Target, coenzyme Q-binding protein COQ10 START domain-containing protein from Saccharomycetales (possibly one domain of it): MLKSAGRPRALHLSGLLRQSEQSYTLTKKFNHPQYLMYQLISQVDKYHEFIPYCTESFVRARDDHGQPLVAGLRVGFQQFDEEFTCDLQCKQPELIVARSITHSLFKFLETRWTVHTLDDEHCKAVLNLRYEFKNELYNQLSSFFATKVANLMFRSFEKRAFEVAQGKLSDN

Starting binder, a 63-residue minibinder: MNHLLFLLLRFIFLKIKKKAKENGSISLEDIIKVAEEAFAEFVKRFNGFFTDEEFKKYLKKKQ

A model of the two together, with the target as the first chain:
Amino acid sequence: MLKSAGRPRALHLSGLLRQSEQSYTLTKKFNHPQYLMYQLISQVDKYHEFIPYCTESFVRARDDHGQPLVAGLRVGFQQFDEEFTCDLQCKQPELIVARSITHSLFKFLETRWTVHTLDDEHCKAVLNLRYEFKNELYNQLSSFFATKVANLMFRSFEKRAFEVAQGKLSDN
Amino acid sequence: MNHLLFLLLRFIFLKIKKKAKENGSISLEDIIKVAEEAFAEFVKRFNGFFTDEEFKKYLKKKQ
């Protein structure tokens, strides 16, 4: 049973469609402009500099405007050492969509970021996470943690934005 | 990209597998307890990366 996203939307869509799909939408207001938050979210190759457990990060292909098309991460925790690769669709400065190419545990995994300007110094980021694991117990367990984990990601981006805004990190 | 959720779930399932092997079986209650304990450890270590006192002050003020 879907925990957070399933009530209104899943009930309308669940008749003949995917029954184990998990979907979560989270919103965070940042005390930073849209262009900065978009930059930090889209610069996947810099994630190893500020996201805990991310040991490597890279972009393998970019579009004509320099936005990532194929990117990946290497992450480590305890004895785990895993690599994720995703296809991306970016529309600067407002949209980043990443879809996992890695199929070992997921039927699909999609992360959609939309960033909206509120004023010159503030923006709102909307994260839509959609996924389905091949193993149903994974789907059930993830419902307890998905939003909490997403907030850890928000904390990482907020810290990076703070450091950039305070001039503690060089542009680049 | 929600690599953290994936990593957390891998850690949780490792702990579940270990518990089931030790006990010969595992109940739903055991699974939930193991998952909560694993999550707490995961978050504690994650937050350990945020030691900057200026950032901690910034979060409390929330400009």
């Amino acid at each position: 049973m879907l925990k957070s996203a399933g009530r209104p939307r899943a009930l309308h869509l669940s008749g003949l469609l995917r029954q184990s799909e998990q979907s979560y939408t989270l919103t965070k207001k940042f005390n930073h402009p849209q262009y900065l938050m978009y930059q930090l979210i889209s610069q996947v190759d810099k994630y190893h500099e500020f996201i805990p457990y991310c040991t490597e990060s890279f972009v393998r292909a970019r579009d004509d405007h320099g936005q990532p098309l194929v990117a990946g991460l290497r992450v480590g925790f305890q004895q785990f050492d895993e690599e994720f690769t995703c296809d991306l669709q970016c529309k600067q400065p407002e949209l980043i969509v990443a879809r996992s190419i890695t199929h070992s545990l997921f039927k699909f995994l999609e992360t959609r970021w939309t960033v909206h300007t509120l004023d010159d110094e503030h923006c709102k980021a909307v994260l839509n996470l959609r996924y389905e694991f091949k193993n149903e117990l994974y789907n059930q367990l993830s419902s307890f943690f998905a939003t909490k984990v997403a907030n850890l990601m928000f904390r990482s981006f907020e810290k990076r934005a703070f450091e950039v805004a305070q001039g503690k990190l060089s542009d680049n | 990209m929600n690599h953290l959720l994936f990593l957390l779930l891998r850690f949780i399932f490792l702990k579940i597998k270990k518990k089931a092997k030790e006990n010969g079986s595992i109940s739903l209650e055991d699974i939930i307890k193991v998952a909560e304990e694993a999550f707490a450890e995961f978050v504690k270590r994650f937050n350990g990366f945020f030691t900057d006192e200026e950032f901690k002050k910034y979060l409390k003020k929330k400009q």

Every structure here, and every effect on binding, comes from a computational interface calculation and not from an experiment.

### F6H, F46D, F49P

Set against the parent, here the starting binder, this mutant is predicted to weaken binding. F6, on the binder's helix 1, lies against the target's E82, F84, L105 and F106; H6 keeps all but E82. On helix 2, F46 sits against the target's P52, Y53 and L152, and its backbone hydrogen-bonds to Y53. D46 loses all of that. F49 covers P52 and Y53, whereas P49 only grazes R155. A likely reason is that a charged aspartate suits this greasy patch poorly, though three mutations share the result. The parent stays.

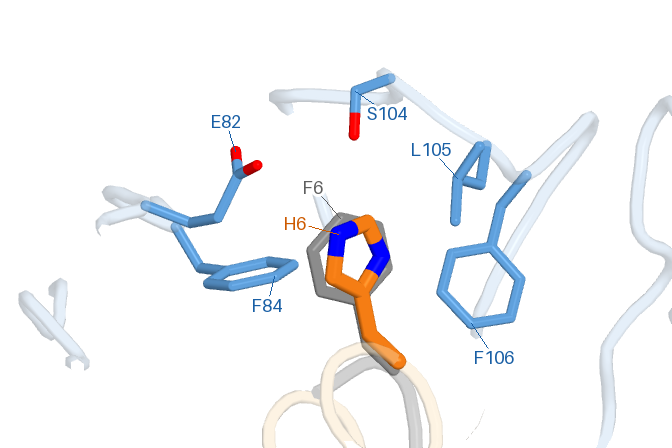
Close-up of F6H, with the old side chain gray, the new one orange, and the target's E82, F84, S104, L105 and F106 blue. Each close-up shows one of several predicted models, with close polar atoms joined by dashes; the text follows the consensus of the predictions, so the two can differ.

### L4A, F50I

The calculation disfavors this mutant. L4, on helix 1, nestles against the target's V149 and M153, and A4 makes only faint contact with them. At the end of helix 2, the binder's F50 touches the target's P52, R155, S156 and K159; I50 holds none of these steadily. The backbone hydrogen bond from the binder's F46 to the target's Y53 also disappears. Alanine is probably too small to fill leucine's place, but the pair is not separated here. The parent is unchanged.

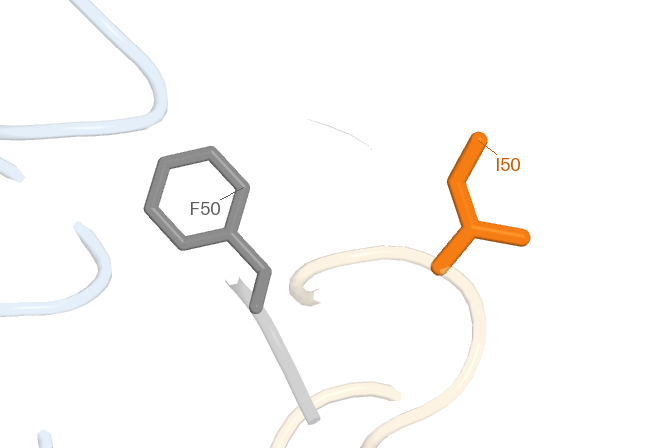
Close-up of F50I, with the old binder laid onto the new pose; no target residue is close enough to be drawn.

### L9M, F50I

This mutant is predicted to be beneficial, and it becomes the new parent. L9, in the middle of helix 1, rests on the target's F133, L141 and S142; M9 keeps these and adds Y138. This time I50 stays in place, touching the target's P52 and R155, with a backbone hydrogen bond to K159. The binder's D52 moves its salt bridge from K168 to K159. Methionine's long, flexible side chain may explain the wider contact at position 9. F50I also appears in the previous mutant, so it does not by itself doom a design.

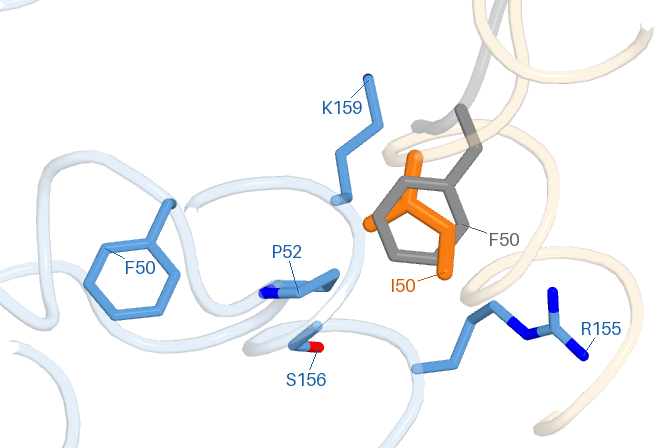
Close-up of F50I in this mutant, with the target's F50, P52, R155, S156 and K159 drawn.

### F11Y, F49G

Together these mutations are predicted to be harmful. On helix 1, F11 lies on the target's F77 and Q78, and Y11 keeps both while adding F80. On helix 2, F49 covers P52 and Y53, but G49 has no steady contact at all. The neighboring I50 loses P52 too. Since position 11 gains contact, the loss more likely comes from glycine, which has no side chain to offer. The parent stays.

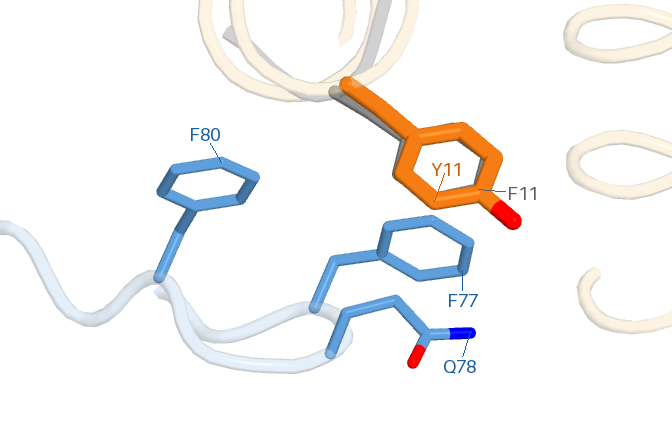
Close-up of F11Y, with the target's F77, Q78 and F80 drawn.

### N2Q, A35V, F39Y, F55M

Binding is predicted to weaken strongly. Near the start of helix 1, N2 touches the target's L129, while Q2 turns to L109 and T111. On helix 2, A35 sits on F145, which V35 merely brushes along with L141 and F144; Y39 keeps F39's contacts with F145 and K148. On helix 3, F55 spans R155, E158, K159 and F162, and M55 keeps only the first two. Losing the broad aromatic ring at 55 may contribute, but four mutations cannot be untangled. The parent is kept.

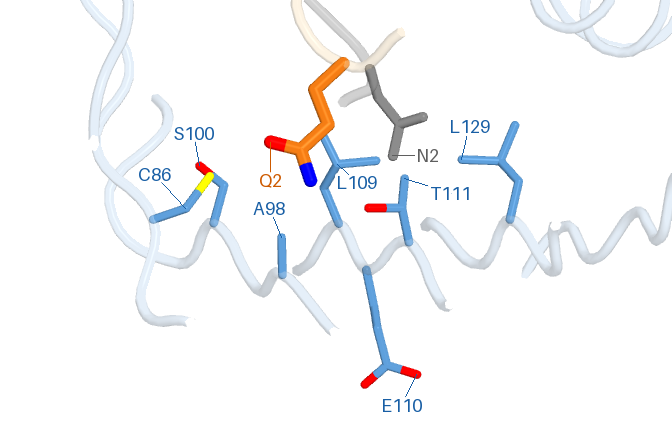
Close-up of N2Q, with the target's C86, A98, S100, L109, E110, T111 and L129 drawn.

### M9W, E36K, F46H, F55D

This mutant is predicted to be strongly deleterious. In the parent, M9 touches the target's F133, Y138, L141 and S142, E36 lightly meets F145, F46 covers P52, Y53 and L152, and F55 reaches R155, E158, K159 and F162. The model cannot place the mutant reliably, so there are no new contacts to compare, and they cannot explain the result. Swapping two aromatic residues for polar ones may well hurt, but that is only a guess. Nothing is carried forward.

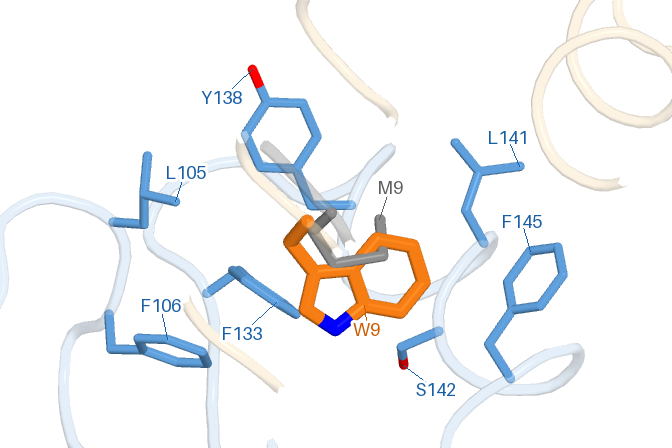
Close-up of M9W, with the target's L105, F106, F133, Y138, L141, S142 and F145 drawn.

### F11L, F46M

A large loss of binding is predicted. On helix 1, L11 keeps F11's contact with the target's F77 and trades Q78 for F80. On helix 2, M46 still touches P52 and L152 but gives up Y53, both the side-chain contact and the backbone hydrogen bond. Nearby, the binder's F42 loses F77 and I50 loses P52. Methionine lacks the flat ring that F46 can set against Y53, a plausible reason for the drop. The parent remains.

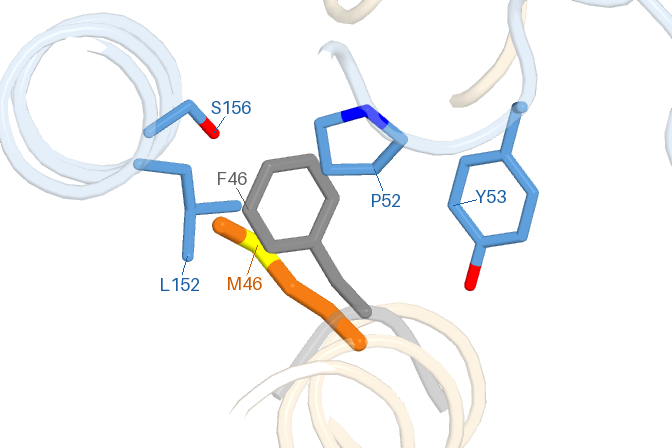
Close-up of F46M, with the target's P52, Y53, L152 and S156 drawn.

### H3F, F11Y, N47L

The calculation favors this mutant, which becomes the new parent. H3, on helix 1, touches the target's L73 and F84; F3 keeps them and reaches I51, Y53, C54 and V75 as well. Y11 again adds F80 to F77 and Q78. On helix 2, N47 only skims L152, while L47 sits firmly against it. All three mutations extend contact, and swapping polar side chains for greasy ones at 3 and 47 probably suits these mostly nonpolar neighbors. Their separate shares are unknown.

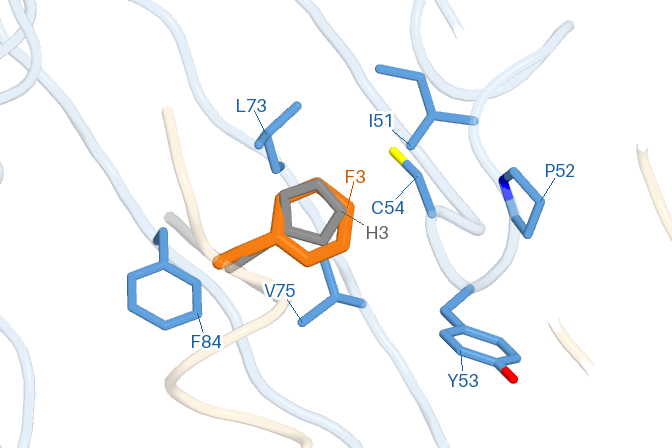
Close-up of H3F, with the target's I51, P52, Y53, C54, L73, V75 and F84 drawn.

### E41Q, I50H, K62L

This trio is predicted to be harmful, and the parent stays. On helix 2, E41 hydrogen-bonds to the target's Q78, and I50 touches P52 and R155 while its backbone bonds to K159. On helix 3, K62 forms a salt bridge with E158 and touches N31, despite the like charge of K28 nearby. All three replacements lose steady contact. The binder's D52 also loses its salt bridge with K159. Leucine cannot replace lysine's charge pairing, which may be part of the cost.

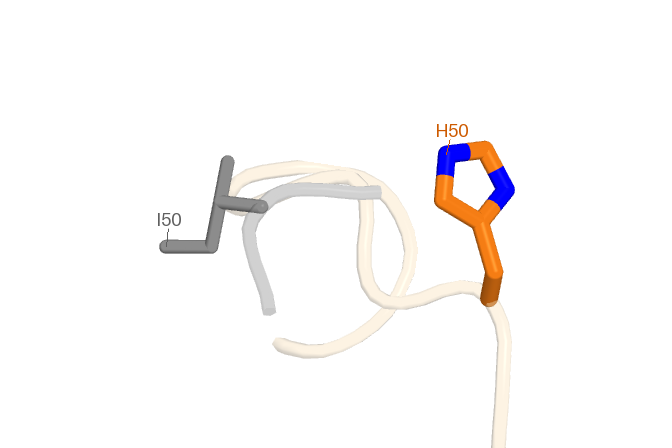
Close-up of I50H, with the old binder laid onto the new pose; no target residue is close enough to be drawn.

### F13M, F39Y

The predicted effect is neutral, so the parent is kept. Toward the end of helix 1, F13 lies against the target's L137, Y138 and L141, and M13 keeps the first two. On helix 2, Y39 holds the same F145 and K148 as F39 does. Both changes are mild in size and keep most of the contact, which probably explains the small effect.

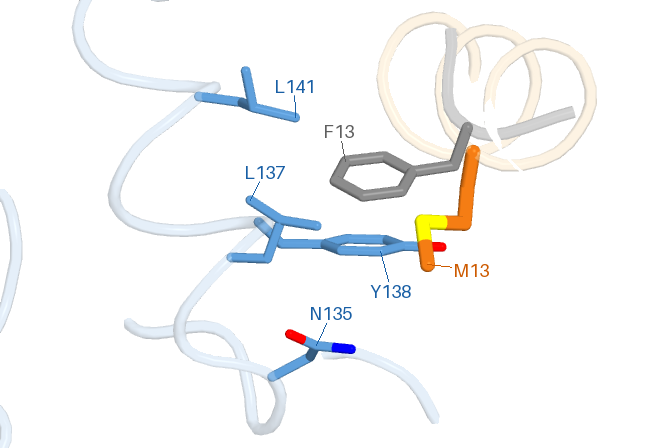
Close-up of F13M, with the target's N135, L137, Y138 and L141 drawn.

### L7T, F46V

Predicted binding drops sharply. L7, on helix 1, fits among the target's Y53, V75, G76 and F77; T7 keeps only V75 and F77. On helix 2, V46 still touches P52, Y53 and L152 but loses the backbone hydrogen bond to Y53. Both new side chains are smaller, and threonine is also more polar, so the greasy surface is probably less well filled. Which mutation costs more is not resolved. The parent stays.

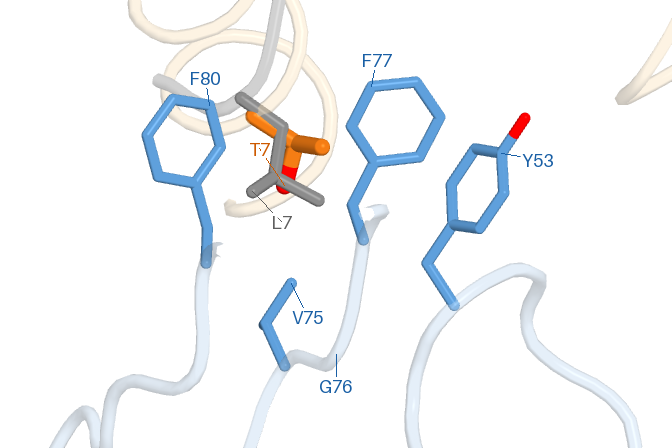
Close-up of L7T, with the target's Y53, V75, G76, F77 and F80 drawn.

### Y11E, F42I

This mutant is predicted to be deleterious. Y11 touches the target's F77, Q78 and F80, whereas E11 keeps F77 alone. F42, on helix 2, touches Y53, F77 and L152 and makes a backbone hydrogen bond to Y53; I42 loses only L152. The binder's L4 picks up Y53 and L152, without rescuing the design. A charged glutamate beside two phenylalanines is a likely problem, though F42I may share the blame. The parent is unchanged.

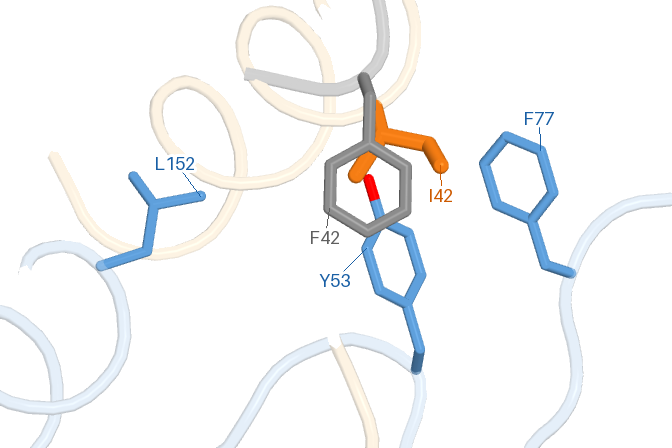
Close-up of F42I, with the target's Y53, F77 and L152 drawn.

### R10K, Y11V, F13K

These three mutations are together predicted to be harmless, and the parent is retained. All sit on helix 1. K10 keeps everything R10 has: contact with the target's F80 and L105, and a salt bridge with E82. V11 keeps F77 and F80 but not Q78, and K13 touches only Y138. Keeping the positive charge at 10 probably helps to hold the balance. The contacts lost at 13 seem to cost little, unless another change offsets them.

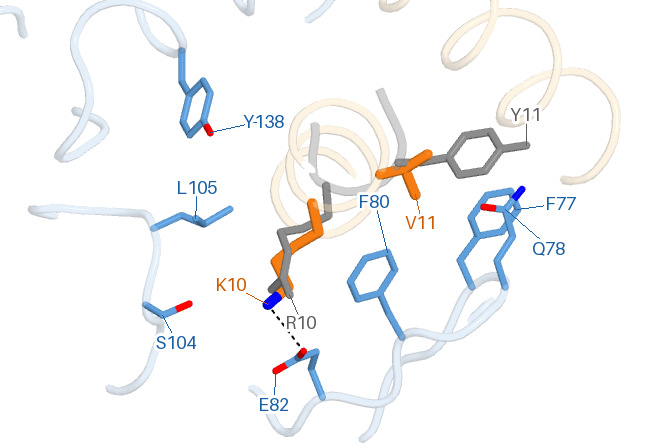
Close-up of R10K and Y11V, with the target's F77, Q78, F80, E82, S104, L105 and Y138 drawn.

### F13M, K62N

Almost no change in binding is predicted, and the parent stays. M13 again keeps L137 and Y138 without L141. On helix 3, N62 holds on to the target's N31 but gives up K62's salt bridge with E158. The salt bridge may therefore be worth little here, perhaps because K62 also sits near the like-charged K28.

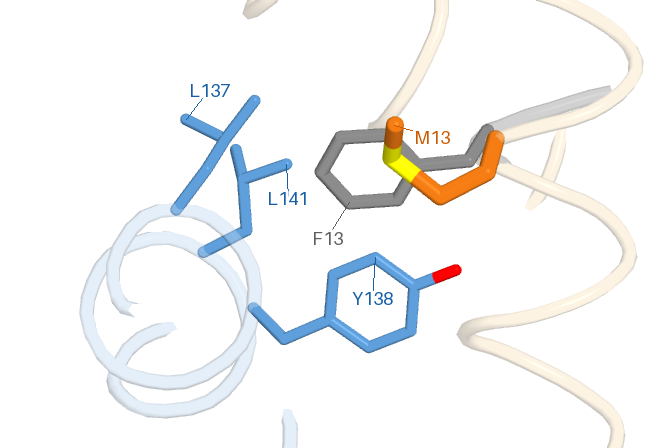
Close-up of F13M in this mutant, with the target's L137, Y138 and L141 drawn.

### F6S, F13M, F39Y, V43A

This mutant is predicted to boost binding and becomes the new parent. S6 gives up F6's contacts with the target's F84 and L105, keeps F106, and hydrogen-bonds to E82. M13 and Y39 behave as before, and on helix 2 A43 still touches L152. M1 shifts to W113, L127 and M153. Because F13M with F39Y is neutral on the same parent, the gain probably involves F6S, V43A or both. A small polar serine beside the charged E82 is a plausible contributor.

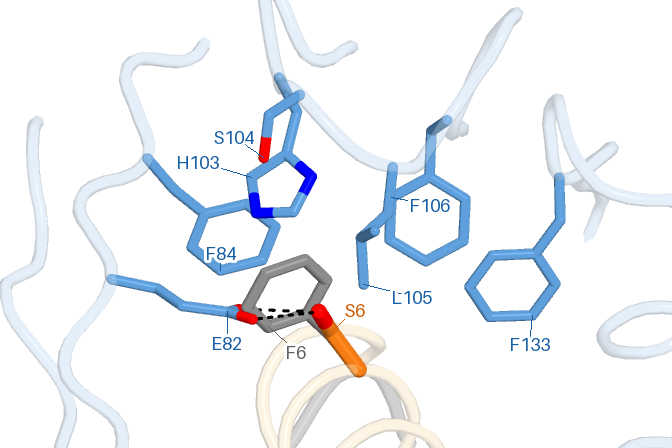
Close-up of F6S, with the target's E82, F84, H103, S104, L105, F106 and F133 drawn.

### S6E, Y58K

The calculation disfavors this pair, and the parent stays. E6 touches the target's F84, L105 and F106 and hydrogen-bonds to S104, but loses the bond to E82. On helix 3, Y58 hydrogen-bonds to H32 and lies against E158 and F162; K58 keeps none of this. Bringing a second acid toward E82 is probably unfavorable, and the lost tyrosine contacts may matter as much.

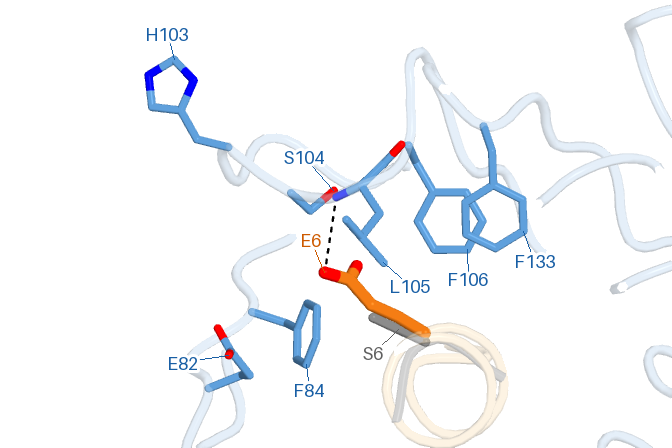
Close-up of S6E, with the target's E82, F84, H103, S104, L105, F106 and F133 drawn.

### F42V, F55N

Weaker binding is predicted. V42 keeps the backbone hydrogen bond to the target's Y53 and contact with F77, but its side chain no longer reaches Y53 or L152. On helix 3, N55 loses every steady contact that F55 makes with R155, E158, K159 and F162. Both mutations replace a large aromatic side chain with a smaller one, which likely leaves target surface uncovered. The parent is kept.

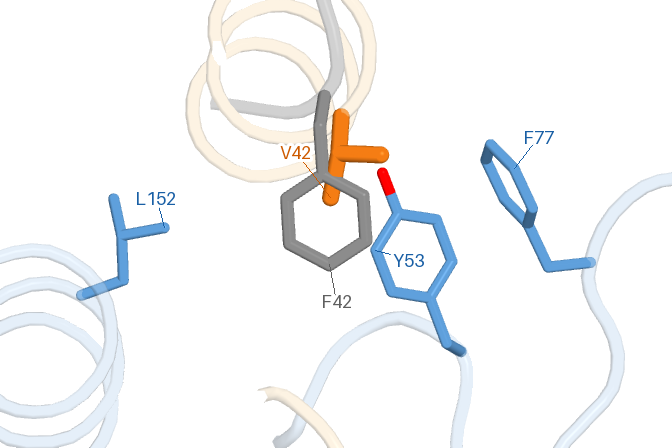
Close-up of F42V, with the target's Y53, F77 and L152 drawn.

### L7E, M9A, L47M

This mutant is predicted to be strongly harmful, so the parent stands. E7 keeps only V75 of L7's four contacts and comes near the like-charged E82 of the target. A9 retains F133, Y138 and F145 but loses L141 and S142. M47 leaves L152 for R155. Placing a negative charge in a greasy spot near another acid is the likeliest single problem, though the three are not tested apart.

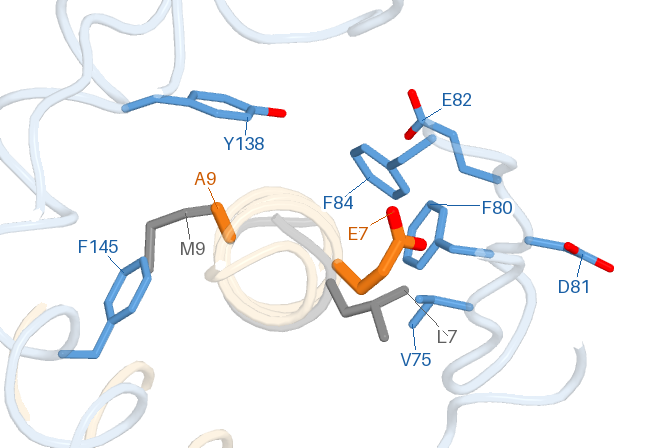
Close-up of L7E and M9A, with the target's V75, F80, D81, E82, F84, Y138 and F145 drawn.

### The best design and what this target wants

The best design overall is the F6S, F13M, F39Y, V43A mutant, predicted to bind far more strongly than the starting binder: MNFLLSLLMRYIMLKIKKKAKENGSISLEDIIKVAEEAYAEFAKRFLGFITDEEFKKYLKKKQ

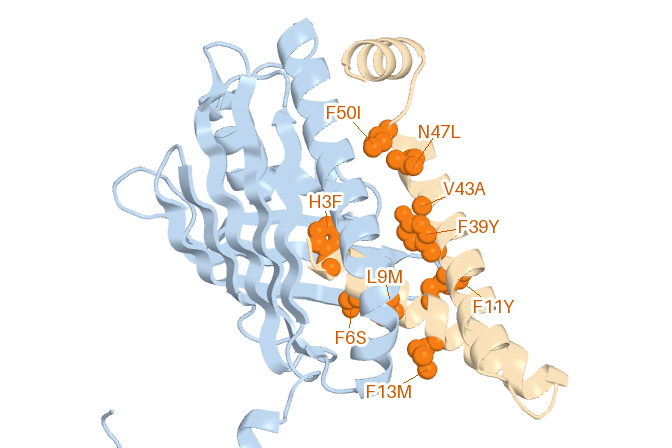
The whole final complex, with the target pale blue, the binder pale orange, and the side chains that differ from the start shown as orange spheres.

The predictions favor a greasy, well-filled helix 1. Leucine suits positions 4 and 7, methionine position 9 and phenylalanine position 3, facing the target's nonpolar strand and helix residues. Shrinking 4 or 7, or charging 7, appears only in losing mutants. Position 6 does well with serine beside E82, while position 10 can be arginine or lysine, since both pair with that acid.

On helix 2, phenylalanine looks important at 42, 46 and 49, around the target's P52, Y53 and L152. Every replacement tried there falls in a losing mutant, though always alongside other mutations. Leucine at 47 and isoleucine at 50 are compatible with improvement. On helix 3, F55 and Y58 are best left aromatic, with the same caution.

Other positions are more forgiving: 13 accepts phenylalanine, methionine or lysine, 39 accepts phenylalanine or tyrosine, and 11 accepts tyrosine or valine, though glutamate there appears in a losing mutant. The main things to avoid are acids facing greasy surface or E82, and small side chains where a large one fills the space.